# Fitting an antibody to an acidic patch on an ATPase

How can a binder grip a surface made largely of loops, rich in carboxylates and exposed backbone? These groups are well served by water, so burying them usually requires new polar partners. Here an antibody Fv faces such a site on an ATPase from Alphaproteobacteria.

Target: MSDTRIEKTIFINSTPENVWLYLTDKEKLGEWFHPTNVNLSAGKDYQLLGDSGDKICWGRVVEAQAPSRLVYTFTHGHLDGVETTVIWELSPVHDGTLLKLTHEGLANDAVSDPLGMLISHDKGWDDHFGRLREKAAS

Starting binder: VH: EVQLVESGGGLVQPGRSLRLSCAASGFTFSKSSMHWVRQAPGKGLEWVSGINFQEKILGYADSVKGRFTISRDNAKNSLYLQMNSLRAEDTALYYCAKKIKHPKNPLGFGFVWGQGTMVTVSS VL: DIQMTQSPSSVSASVGDRVTITCRATQGIQKFLAWYQQKPGKAPKLLIYAADNLESGVPSRFSGSGSGTDFTLTISSLQPEDFATYYCQQYNDLPRTFGGGTKVEIK

All structures are predicted, and every binding outcome is inferred from them rather than measured. Numbering is sequential along each chain. Binder residues are marked VH or VL, and unmarked residues belong to the target.

## VH lysine 31 to methionine and asparagine 52 to leucine

Problem: Say whether these mutations raise predicted binding over the starting design.

Solution: They don't; they lower it sharply. Originally, VH Lys31 in CDR-H1 rests against Asp109, while VH Asn52 in CDR-H2 touches Val82 and hydrogen-bonds to the backbone of Asp80 and Gly81. The variant finds no reliable placement. Losing polar partners may explain this, but neither mutation is tested alone.

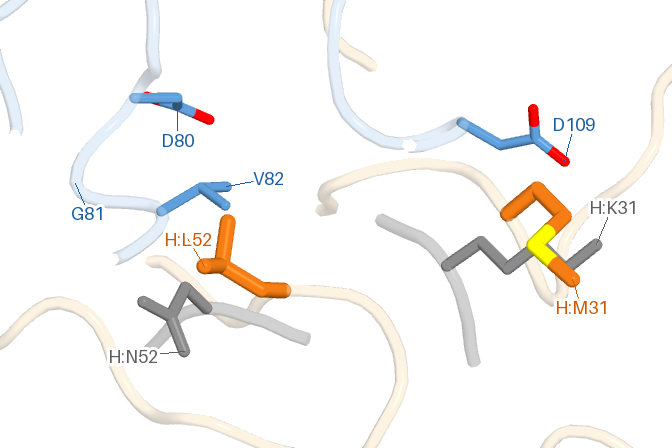
VH lysine 31 to methionine and asparagine 52 to leucine, with old side chains gray, new ones orange, and target Asp80, Gly81, Val82 and Asp109 blue. Here and below, any dashes link polar atoms that lie close in one sampled model; some don't hold up in repeat predictions, and the text doesn't count them.

## VH proline 103 to lysine

Problem: With this CDR-H3 mutation, would the binder hold the target more firmly?

Solution: Yes, more firmly in the prediction, making this the best design so far. The proline grazes Ser112 and Asp113, and the lysine only grazes Asp113. The gain may be indirect: VH Asn105 now hydrogen-bonds through backbone with Asp113, VH Pro106 reaches Gly116, and VH Lys99 meets Asp80.

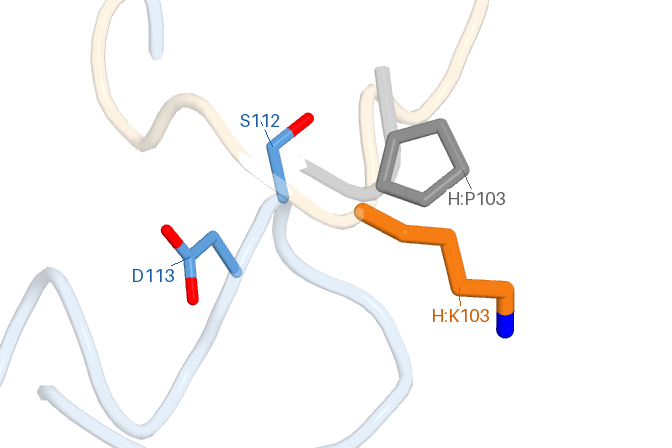
VH proline 103 to lysine, beside Ser112 and Asp113.

## VH lysine 31 to arginine

Problem: Would this mutation likely compromise the binder's hold?

Solution: Unlikely; the predicted hold stays about the same, and the lysine remains. Arginine keeps the salt bridge to Asp109 but loses contact with Ala110. Either positive side chain appears to serve.

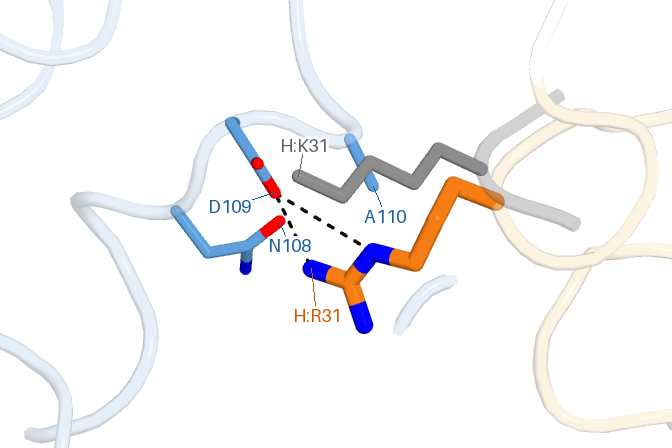
VH lysine 31 to arginine, near Asn108, Asp109 and Ala110.

## VH leucine 107 to phenylalanine and phenylalanine 109 to methionine

Problem: Does this CDR-H3 pair leave the target bound more firmly than the best design so far does?

Solution: No, less firmly, as modelled. VH Phe107 keeps the leucine's contact with His78 and adds Ser120, but VH Met109 only skims His78 and Asp80, where the original ring sits snugly. That lost packing may outweigh the gain, though the effects cannot be separated.

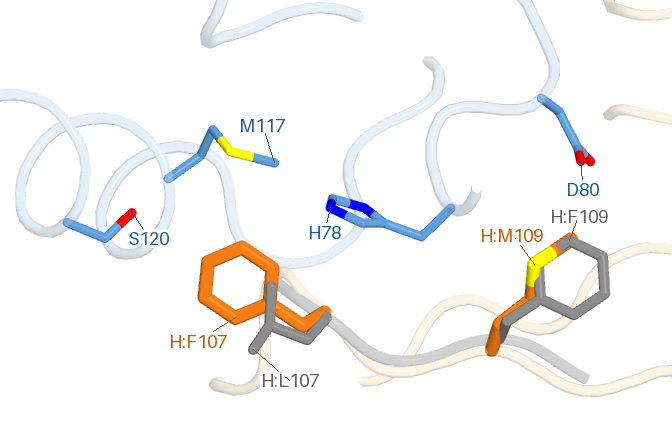
VH leucine 107 to phenylalanine and phenylalanine 109 to methionine, with His78, Asp80, Met117 and Ser120.

## VH lysine 56 to asparagine

Problem: Tell me plainly whether this CDR-H2 mutation helps or harms binding.

Solution: It harms predicted binding. Lysine forms a salt bridge with Glu83, whereas the shorter, neutral asparagine hardly reaches Glu83 or Gly81. CDR-H3 also loses contacts with Asp113 and Gly116. Charge and reach probably both matter here.

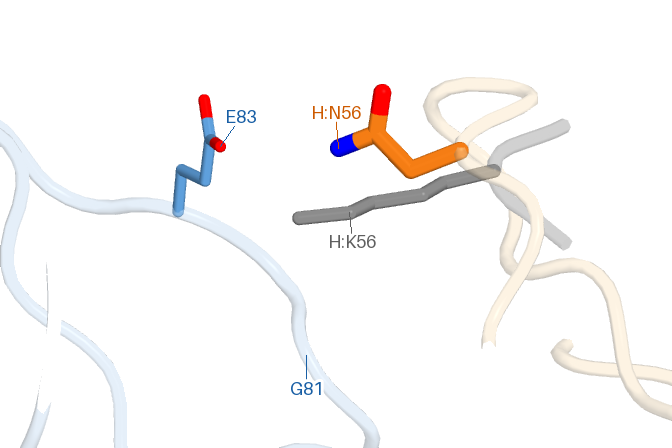
VH lysine 56 to asparagine, near Gly81 and Glu83.

## VH asparagine 105 to aspartate and glycine 108 to serine

Problem: Say whether these CDR-H3 mutations raise binding.

Solution: They don't; predicted binding falls steeply. The backbone hydrogen bond at VH 105 shifts from Asp113 to Ser112, and the serine, like the glycine, only brushes His78 and Ser112. Negative charge near Asp113 could be responsible, as could a side chain that disturbs the loop.

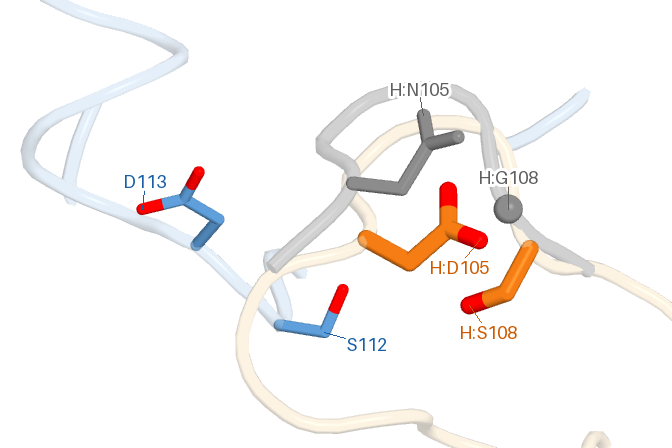
VH asparagine 105 to aspartate and glycine 108 to serine, beside Ser112 and Asp113.

## VH asparagine 52 to threonine and glycine 108 to arginine

Problem: With this pair, would the binder hold on more firmly?

Solution: No, far less firmly in the model. Threonine touches Val82 but gives up the asparagine's hydrogen bonds to the Asp80 and Gly81 backbone. Arginine makes only glancing contact with Ser112, and VH His102 loses its hydrogen bond there. Either mutation could be at fault.

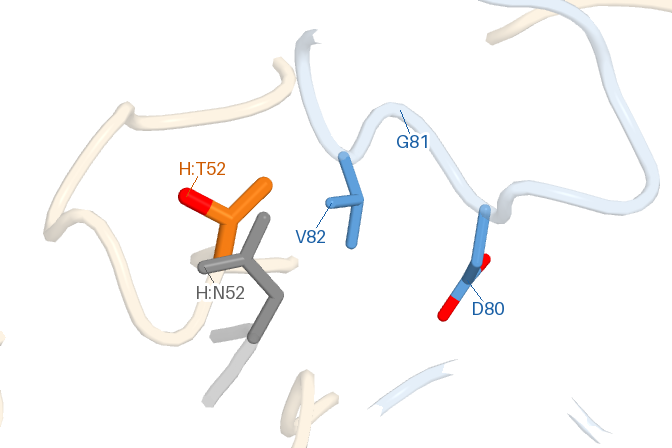
VH asparagine 52 to threonine, with Asp80, Gly81 and Val82.

## VL tyrosine 91 to serine

Problem: Would this CDR-L3 mutation likely compromise the hold?

Solution: Yes, severely, according to the prediction. The tyrosine lies against His78, and with serine no dependable complex emerges. A small side chain presumably cannot fill the tyrosine's place.

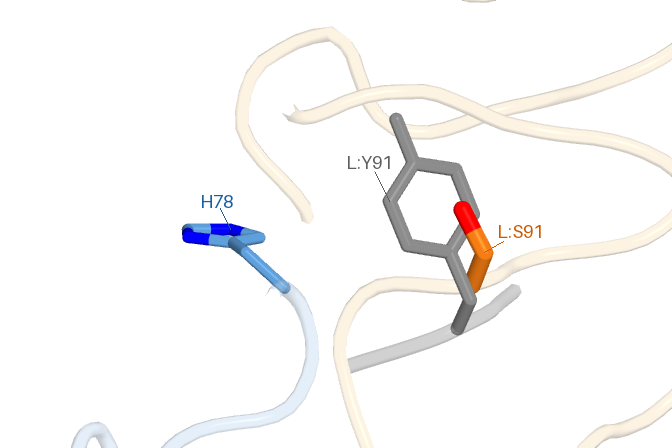
VL tyrosine 91 to serine, beside His78.

## VH lysine 101 to valine and proline 106 to tyrosine

Problem: Does this CDR-H3 pair leave the target more firmly bound?

Solution: Yes, the computed hold is firmer, and this becomes the best design so far. Valine gives up the lysine's hydrogen bond to the Asp109 backbone and its packing against Ala110. Tyrosine keeps the proline's contacts with His78, Asp113, Gly116 and Met117, reaches Ser120, and adds a backbone hydrogen bond with Asp113.

VH Gly108 and VL Tyr91 also gain backbone hydrogen bonds, with Ser112 and His78 respectively. Broader coverage of the target's helix is a plausible cause, but neither mutation can be credited alone.

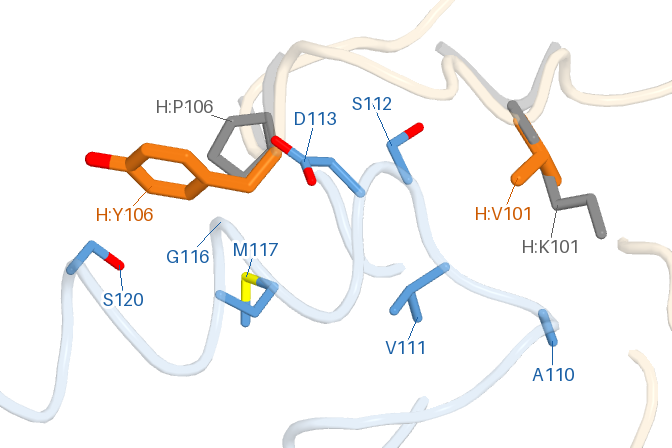
VH lysine 101 to valine and proline 106 to tyrosine, with Ala110, Ser112, Asp113, Gly116, Met117 and Ser120.

## VH phenylalanine 109 to tyrosine

Problem: Does this mutation help or harm binding?

Solution: Neither, really, in the prediction, so phenylalanine stays. Both rings nestle against His78 and Asp80, and tyrosine adds a hydrogen bond to Asp80. That bond may merely repay the cost of taking the hydroxyl out of water.

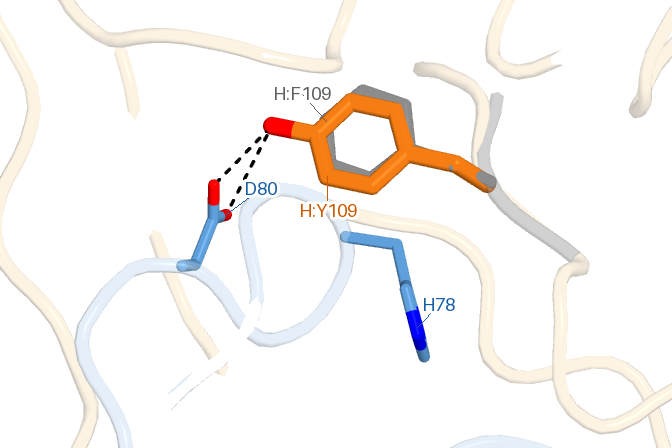
VH phenylalanine 109 to tyrosine, with His78 and Asp80.

## VH serine 33 to asparagine

Problem: Say whether this CDR-H1 mutation raises binding.

Solution: It doesn't; predicted binding is flat, and serine stays. Asparagine keeps the contact with Asp80 and adds a hydrogen bond to it. However, VH Tyr106, VH Phe109 and VL Tyr91 each lose an interaction with His78, which may cancel the gain.

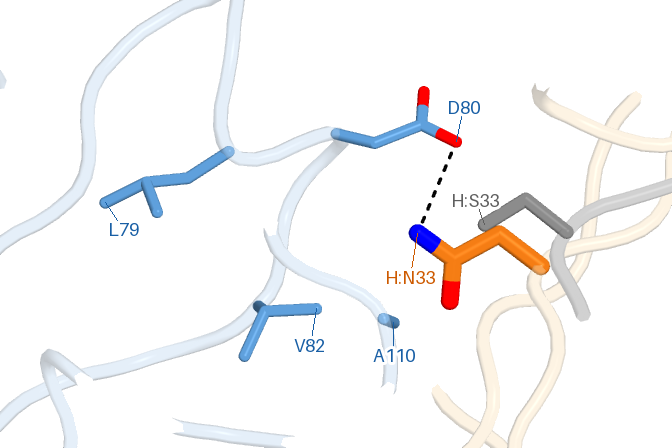
VH serine 33 to asparagine, near Leu79, Asp80, Val82 and Ala110.

## VL tyrosine 91 to phenylalanine

Problem: With this mutation, would the binder hold on more firmly?

Solution: No, it is expected to hold far less firmly, and no trustworthy binding arrangement appears. The tyrosine touches His78 and shares a backbone-to-backbone hydrogen bond with it. Phenylalanine could in principle do both, so the contacts don't explain the result. The hydroxyl may have a structural role.

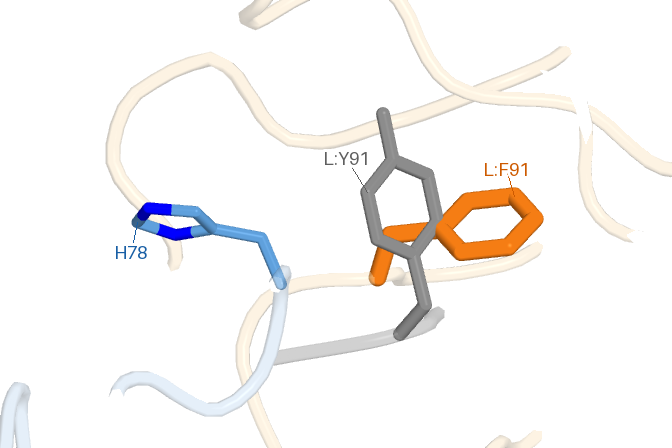
VL tyrosine 91 to phenylalanine, beside His78.

## VH lysine 103 to proline

Problem: Would restoring the proline likely compromise the hold?

Solution: Unlikely; the modelled hold is about the same, and lysine is retained. Both residues only graze Asp113, although VL Tyr91 loses its hydrogen bond with His78. Lysine's earlier advantage thus seems to depend on the surrounding loop, which has since changed.

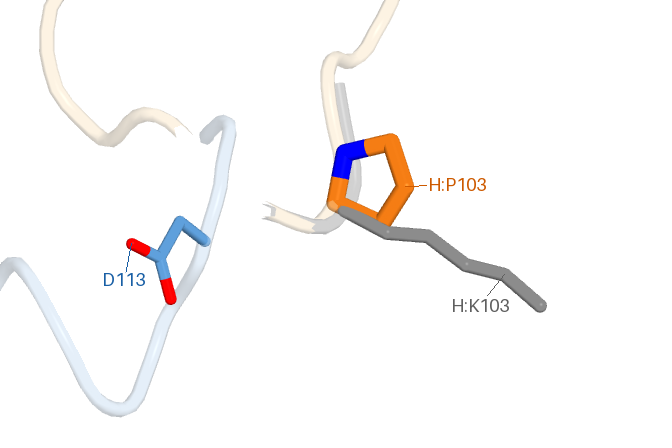
VH lysine 103 to proline, near Asp113.

## VH glycine 108 to asparagine

Problem: Does this mutation leave the target more firmly bound?

Solution: No, predicted binding is much weaker. Glycine makes a backbone hydrogen bond with Ser112, while the asparagine variant cannot be placed with confidence. Together with the paired serine and arginine variants, this suggests that the loop needs glycine's small size or unusual backbone angles.

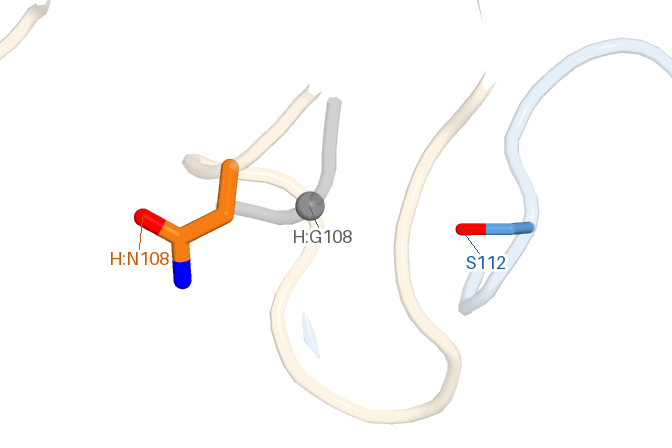
VH glycine 108 to asparagine, beside Ser112.

## VH serine 33 to arginine

Problem: Does this mutation help or harm binding?

Solution: It harms computed binding. Where serine simply touches Asp80, arginine forms a salt bridge with it and hydrogen-bonds to the His78 and Leu79 backbone. But VH Lys99 loses Asp80, and VH Tyr106 and VH Gly108 lose hydrogen bonds with Asp113 and Ser112. The long side chain probably crowds CDR-H3.

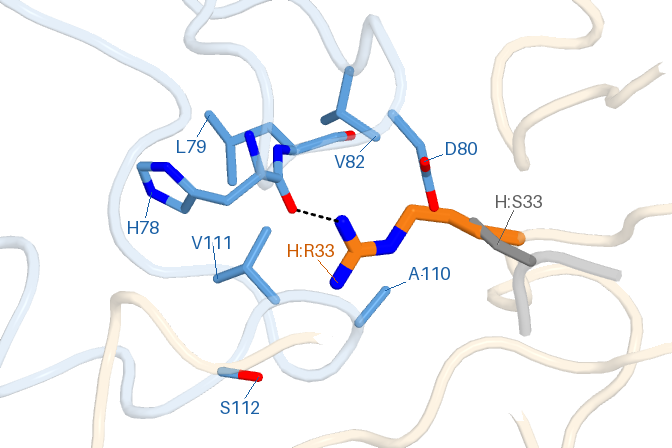
VH serine 33 to arginine, with His78, Leu79, Asp80 and Ser112.

## What this target wants from a binder

The best design overall carries three VH mutations: lysine 101 to valine, proline 103 to lysine and proline 106 to tyrosine. It is predicted to bind far better than the starting design, with a confidently modelled interface.

Final binder: VH: EVQLVESGGGLVQPGRSLRLSCAASGFTFSKSSMHWVRQAPGKGLEWVSGINFQEKILGYADSVKGRFTISRDNAKNSLYLQMNSLRAEDTALYYCAKKIVHKKNYLGFGFVWGQGTMVTVSS VL: DIQMTQSPSSVSASVGDRVTITCRATQGIQKFLAWYQQKPGKAPKLLIYAADNLESGVPSRFSGSGSGTDFTLTISSLQPEDFATYYCQQYNDLPRTFGGGTKVEIK

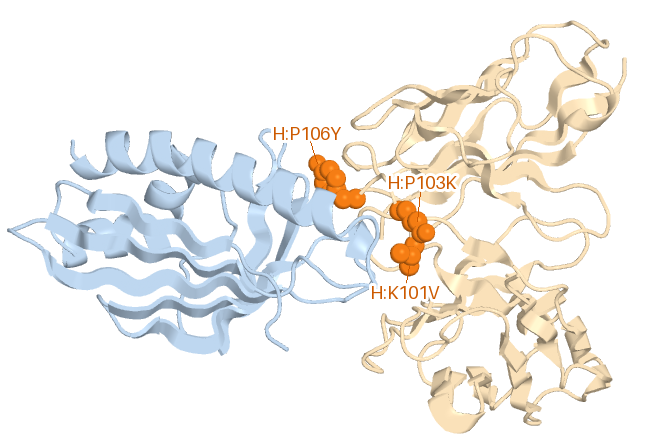
The final complex, with the target pale blue, the binder pale orange and the mutated side chains as orange spheres.

The predictions favor aromatic packing around His78: tyrosine specifically at VL 91, and phenylalanine or tyrosine at VH 109. They favor positive side chains at VH 31 and VH 56, facing Asp109 and Glu83. Asp80 is already served by VH His35, VH Asn52, VH Lys99 and VL Arg96, so a modest serine or asparagine suffices at VH 33. In CDR-H3, they favor glycine at VH 108 and tyrosine at VH 106 along the target's helix, the latter tested only with VH Val101.

They argue against bulk at VH 33, any side chain at VH 108, neutralizing VH Lys56 and, less certainly, replacing VH Asn52. An added hydrogen bond or salt bridge is no guarantee of better predicted binding, especially when it displaces existing contacts.